The target is a DUF306 domain-containing protein from Neoroseomonas. Its binding site spans several strands and nearby loops, and mixes charged, aromatic and aliphatic side chains.

Target sequence: MPLSRRSAMLACLALTAAPAAFAQAPSNLSGHWRTDAIGAARLPATPHPDITFGAEGRAYGSSGCSRFMGGFTLDGAALRFDPIAGTRMACEPPAMEVEQRFLDALAAVRGWRLEGPALLLTDGTGATVLRLLRAEAG

Starting binder, a nanobody (VHH): QVQLVESGGGLVQSGDSLRLSCTASGRTFSLFLMGWYRQAPGKRRELVADIYFDGIAYYADSVKGRFTISRDNTKDTVYLQMNSLKPEDTAVYYCNAADLGLGIQYWGKGTQVTVSS

Numbering runs sequentially along each chain, without an antibody scheme. All structures, and all verdicts on whether binding rises, falls or holds, are computed rather than measured. Each design mutates the reference, meaning the best binder so far, which stays in place unless a replacement is named.

## Design 1: F53L

The binder's F53, in CDR2, rests against target R58, Y60 and M69. Is F53L bad news for binding?

Result: No, the prediction is good news, and this becomes the reference. L53 makes no lasting contact, but binder F32 now meets target Y60 and M69, while binder L100 loses target F68. The smaller residue may make room for F32.

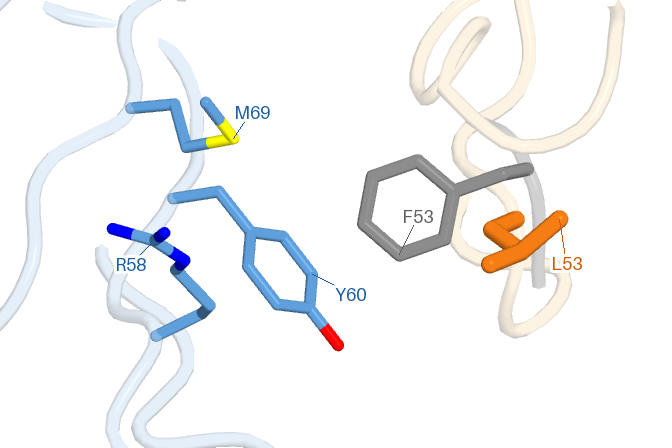
F53L beside target R58, Y60 and M69, with the old side chain gray, the new one orange and target residues blue. Dashes in these pictures mark polar contacts in a single prediction; the text counts only contacts that most of the models share.

## Design 2: Y52F/D54Q

In CDR2, Y52 touches target Y60, G61 and R67 and hydrogen-bonds to the backbone of G61 and F68. Binder D54 touches and hydrogen-bonds to target Y60. Imagine a version differing only by Y52F/D54Q. How would its affinity compare?

Result: Predicted affinity is lower than the reference's. Both residues keep their packing but lose their hydrogen bonds, as expected for F52, which has no hydroxyl. Either loss could be responsible.

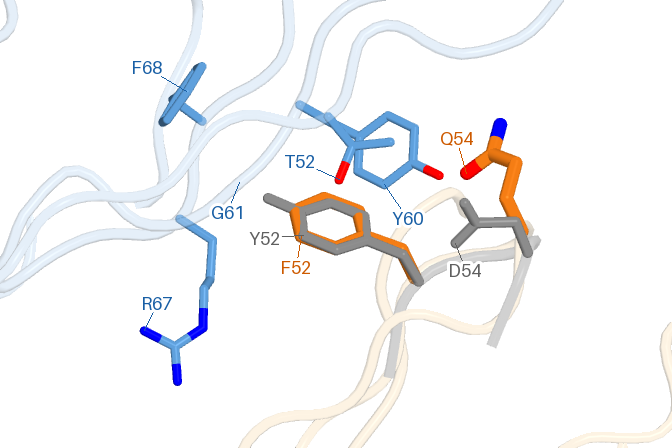
Y52F/D54Q with target Y60, G61, R67 and F68.

## Design 3: L100F

L100, in CDR3, touches target M69 and G86. Is L100F likely to make the binder stickier?

Result: Yes, it is predicted to be stickier, and it becomes the reference. F100 keeps those contacts and adds target R67, F68, A85 and T87, although binder Y52 loses R67. The broad ring probably fills the space between strand and loop better.

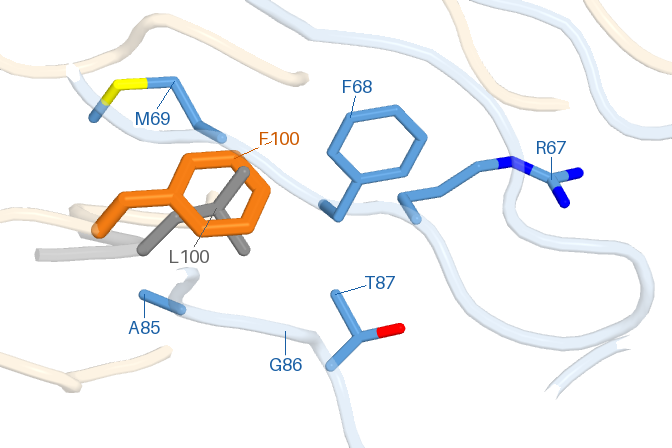
L100F among target R67, F68, M69, A85, G86 and T87.

## Design 4: Y52E

Binder Y52 lies against target Y60 and G61 and bonds to the backbone of G61 and F68. Does Y52E gain or lose affinity?

Result: It loses a great deal of predicted affinity, and no reliable binding arrangement emerges. Glutamate probably cannot replace either the ring's packing or the hydroxyl's hydrogen bonds.

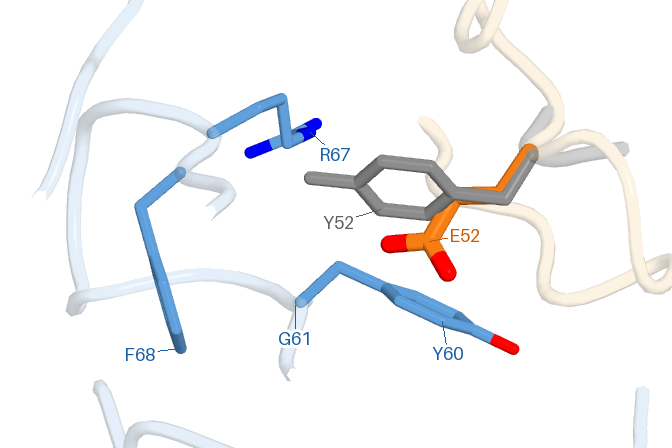
Y52E, overlaid on the earlier design's pose, near target Y60, G61, R67 and F68.

## Design 5: D54E/G101I

Binder D54 touches and hydrogen-bonds to target Y60, while G101, in CDR3, has no regular contact. If D54E/G101I were made, would binding suffer?

Result: No, predicted binding improves, and both mutations join the reference. E54 keeps Y60 and adds a hydrogen bond to the target's A55 backbone. Binder Y52 regains target R67, and binder I56 trades target T52 for Y60. Glutamate's longer reach may help, but so might I101, which makes no regular contact yet could stiffen its loop.

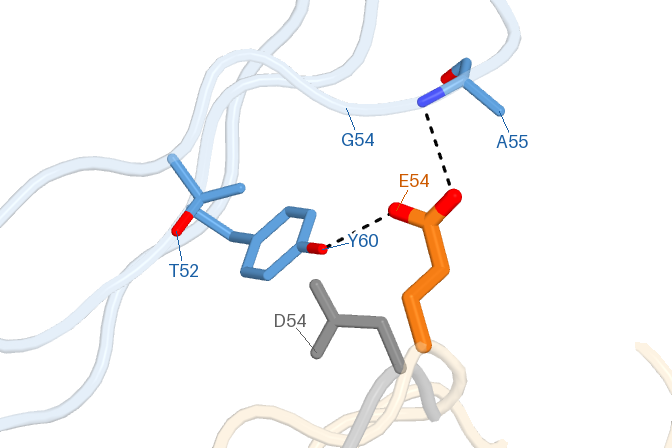
D54E near target T52, G54, A55 and Y60.

## Design 6: Y58H/F100M

Y58, in CDR2, touches target D50, G61, S62 and R67, hydrogen-bonding to D50 and the S62 backbone. Binder F100 spans target R67 to M69 and A85 to T87. Does Y58H/F100M improve, impair or maintain binding?

Result: It likely impairs binding severely. H58 retains only target R67, and M100 only M69. Binder E54 also loses its bond to target A55, and binder I56 its contact with target H32. With two rings replaced together, the blame cannot be divided.

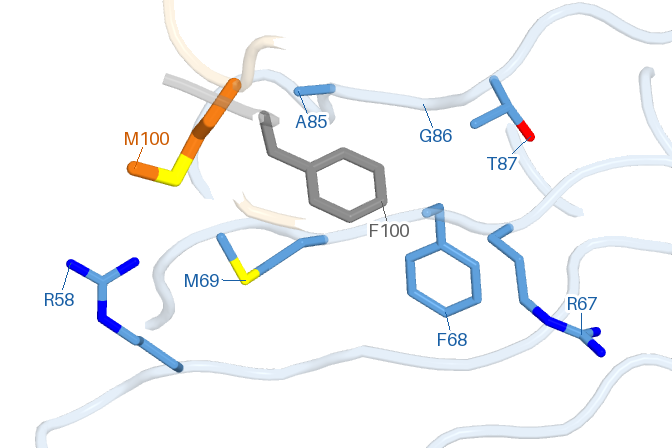
F100M beside target R67, F68, M69, A85, G86 and T87.

## Design 7: Y58W

Binder Y58 bridges target D50 and S62 while touching G61 and R67. Is Y58W bad news for binding?

Result: Yes, the prediction is very bad news. W58 keeps G61 and the bond to D50 but loses S62 and R67. The bulkier ring system seems a poor fit.

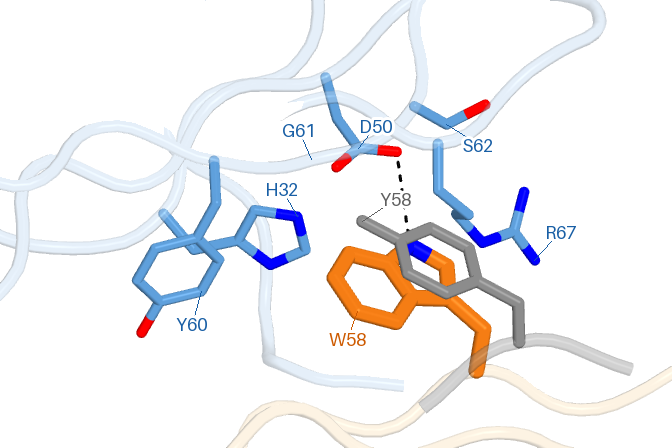
Y58W with target D50, G61, S62 and R67.

## Design 8: F32L/L33V

In CDR1, F32 covers target R58, Y60 and M69, and L33 touches target R67. How would a version differing only by F32L/L33V compare in affinity?

Result: Its predicted affinity is far lower. V33 still meets R67, but L32 keeps only M69. Binder E54 loses its hydrogen bonds, and binder I56 leaves target H32. Shrinking these side chains may loosen neighboring CDR2, though neither mutation is tested alone.

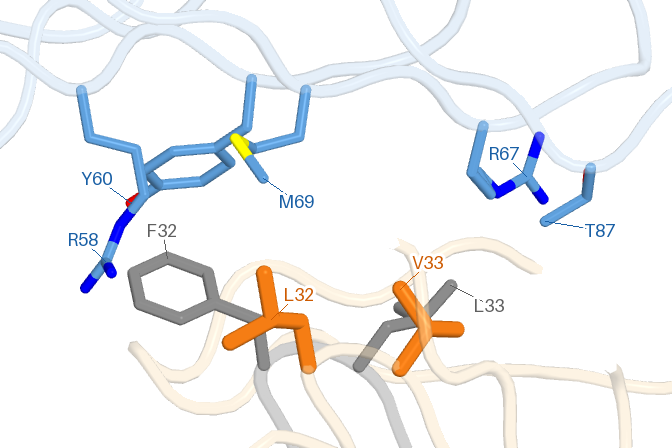
F32L/L33V facing target R58, Y60, R67 and M69.

## Design 9: Y52A/E54I

Binder Y52 bonds to the target backbone at G61 and F68, and binder E54 to target A55 and Y60. Is Y52A/E54I likely to make the binder stickier?

Result: No, it is predicted to be much less sticky, and the complex cannot be modelled with confidence. Neither new side chain can hydrogen-bond, a plausible cause, but their separate effects are unknown.

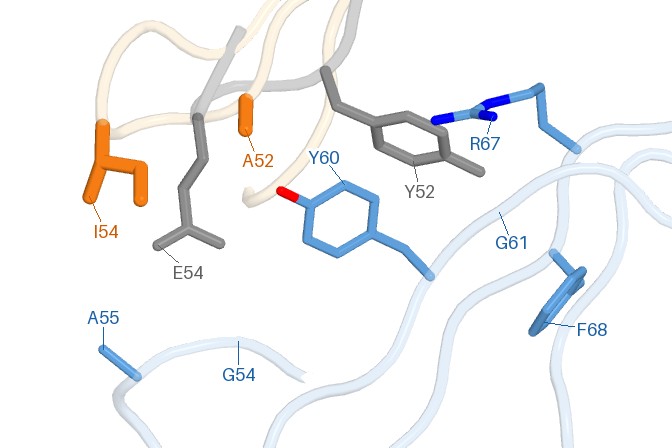
Y52A/E54I near target A55, Y60, G61 and F68.

## Design 10: Y58H

Binder Y58 hydrogen-bonds to target D50 and the S62 backbone. Does Y58H by itself gain or lose affinity?

Result: It loses predicted affinity sharply. H58 keeps tyrosine's packing partners and the D50 bond, and binder Q105 gains target T87. The shorter ring misses the S62 backbone bond, which may matter, but the contacts hardly explain so large a drop.

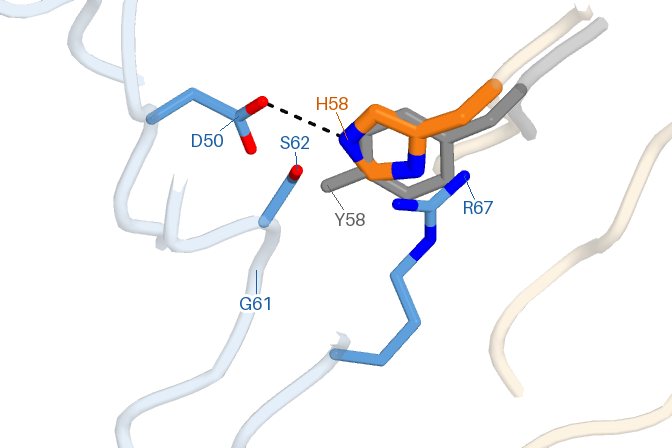
Y58H with target D50, G61, S62 and R67.

## Design 11: L53F/I56V

In CDR2, L53 only grazes target R58, while I56 touches target H32 and Y60. If L53F/I56V were made, would binding suffer?

Result: No, predicted binding holds about steady, and the reference stays. V56 keeps Y60 but loses H32, and F53 makes no lasting contact. Leucine's earlier advantage may depend on its surroundings, or the two mutations may offset each other.

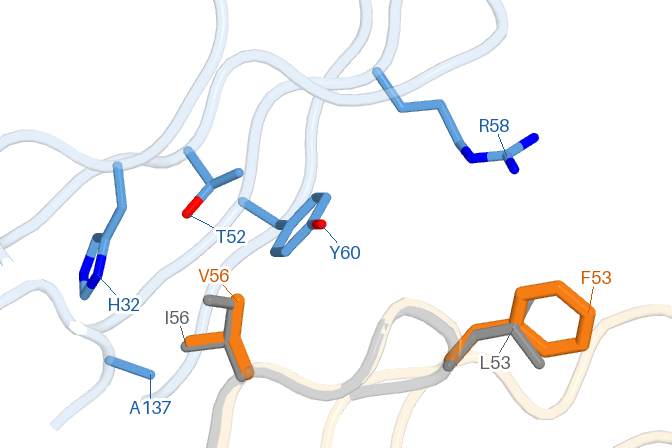
L53F/I56V near target H32, T52, R58 and Y60.

## Design 12: Y58S

The ring of binder Y58 lies against target D50, G61, S62 and R67. Does Y58S improve, impair or maintain binding?

Result: It likely impairs binding greatly. S58 makes only a hydrogen bond to R67. Binder Q105 bonds to the target's T87 backbone, but binder F100 loses R67 and I56 loses target H32. A hydroxyl without the ring appears insufficient.

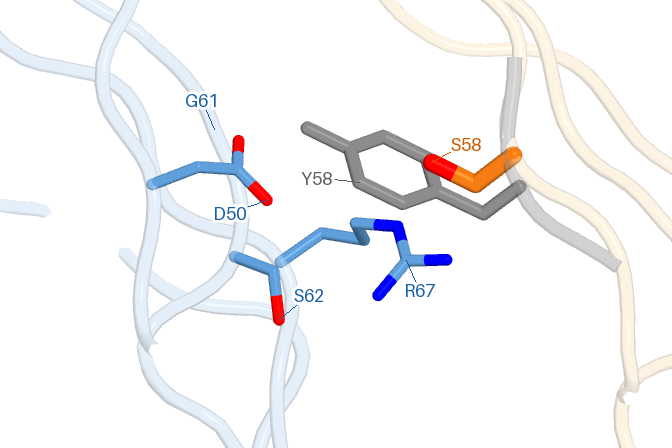
Y58S with target D50, G61, S62 and R67.

## Design 13: Y58Q

Binder Y58 offers both packing and hydrogen bonds to target D50 and S62. Is Y58Q bad news for binding?

Result: Yes, the predicted loss is large. Q58 touches and bonds only to target R67. Binder Q105 engages target T87, but I56 loses target H32, and Y52 loses its G61 packing and F68 bond. The disturbance seems to spread through CDR2.

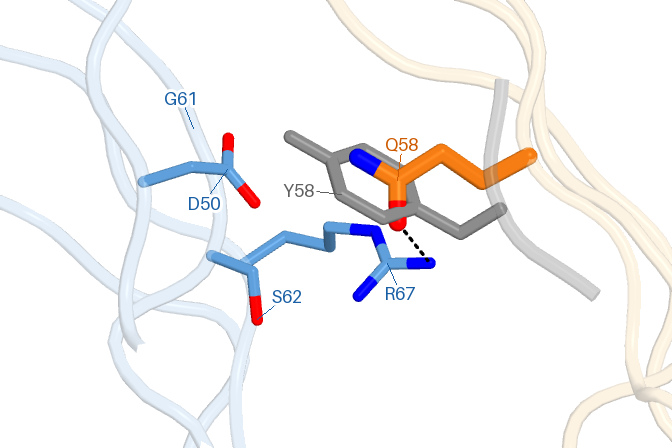
Y58Q with target D50, G61, S62 and R67.

## Design 14: Y58R

Binder Y58 touches both the acidic D50 and the basic R67 of the target. Imagine only Y58R changes. How would affinity compare?

Result: Predicted affinity is far lower, with no trustworthy placement of the binder. Arginine could in principle pair with D50, but it lacks the ring and may be repelled by R67.

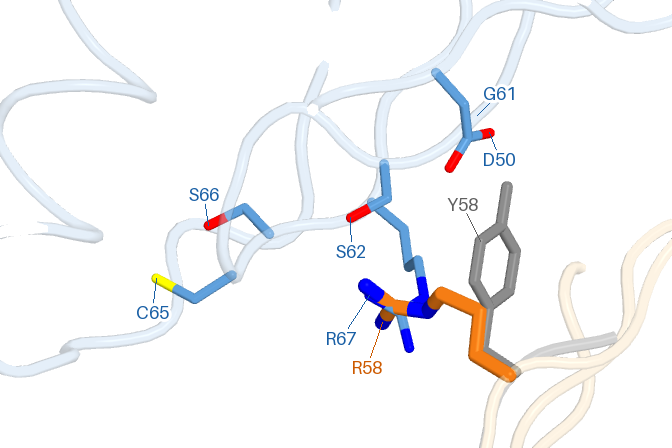
Y58R, overlaid on the earlier design's pose, near target D50, G61, S62 and R67.

## Design 15: Y52P

Binder Y52 touches target Y60, G61 and R67 and bonds to the backbone of G61 and F68. Is Y52P likely to make the binder stickier?

Result: No, it is expected to be far less sticky, and no convincing complex forms. Like glutamate and alanine, proline lacks the ring and hydroxyl, and it may also distort CDR2.

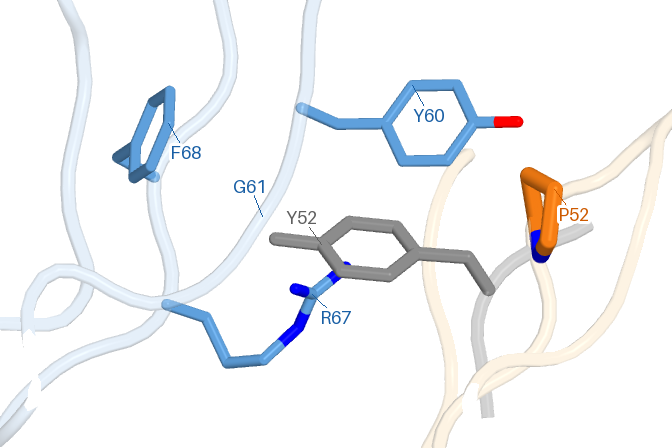
Y52P near target Y60, G61, R67 and F68.

## Design 16: F100Y

Binder F100 nestles between target R67 to M69 and A85 to T87. Does F100Y gain or lose affinity?

Result: It loses much predicted affinity. Y100 keeps M69 and the loop but loses R67 and F68, and binder I56 loses target H32. The added hydroxyl finds no hydrogen-bond partner on the target and may push the ring out of place.

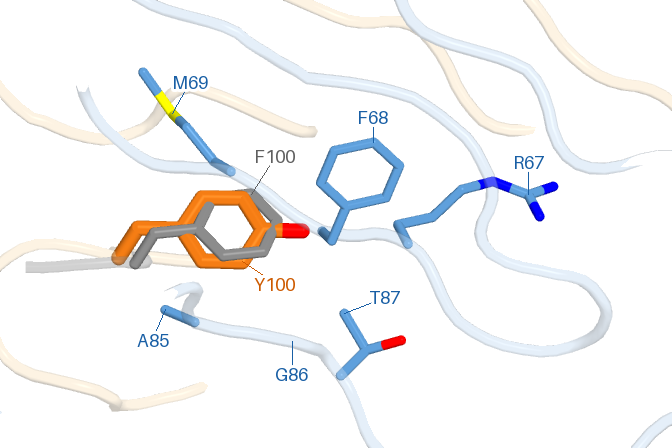
F100Y among target R67, F68, M69, A85, G86 and T87.

## Design 17: Y58L/Q105L

Binder Y58 engages target D50, G61, S62 and R67, while Q105, in CDR3, just brushes target T87. If Y58L/Q105L were made, would binding suffer?

Result: Yes, predicted binding suffers heavily, and the binder shifts position. L105 settles against T87, but L58 merely skims R67. Earlier designs point to the missing tyrosine, though Q105L is not tested alone.

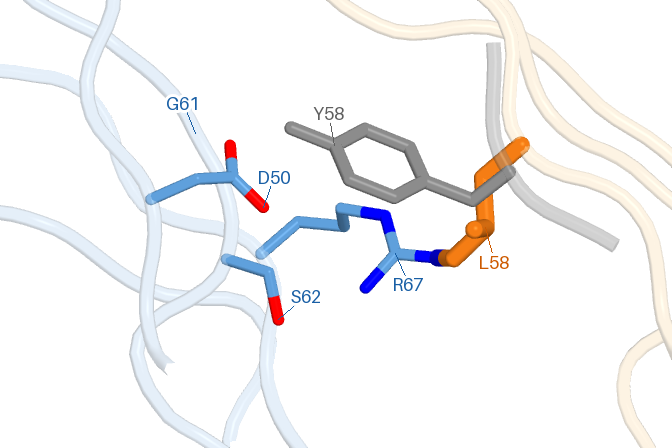
Y58L with target D50, G61, S62 and R67.

## What this target wants

The best binder is design 5, carrying F53L/D54E/L100F/G101I. Its interface is confidently modelled, and its predicted binding is far better than the start's.

Final sequence: QVQLVESGGGLVQSGDSLRLSCTASGRTFSLFLMGWYRQAPGKRRELVADIYLEGIAYYADSVKGRFTISRDNTKDTVYLQMNSLKPEDTAVYYCNAADFILGIQYWGKGTQVTVSS

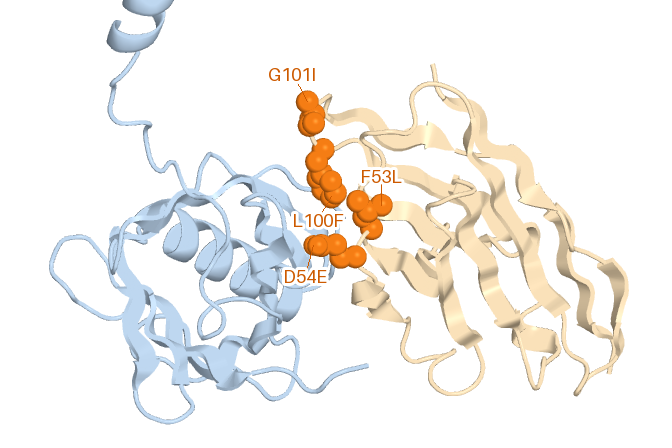
The final complex, with the target pale blue, the binder pale orange and side chains that differ from the start as orange spheres.

The predictions favor tyrosine at binder positions 52 and 58, where a ring lies against the strands and a hydroxyl can reach the target backbone, with Y58 also bonding to target D50. At binder position 100 they favor phenylalanine, which spans target R67 to M69 and the A85 to T87 loop.

Around this core, they favor keeping binder F32 over target Y60 and M69, and E54 bonded to target A55 and Y60, although the evidence for both comes from paired mutations. Binder L33 and D50 flank target R67, with D50 forming a salt bridge that no design tests. Positions 53 and 56 appear more forgiving.

The predictions argue against replacing either tyrosine, even with another aromatic residue, against adding a hydroxyl at position 100, and against shrinking positions 32 and 33 together.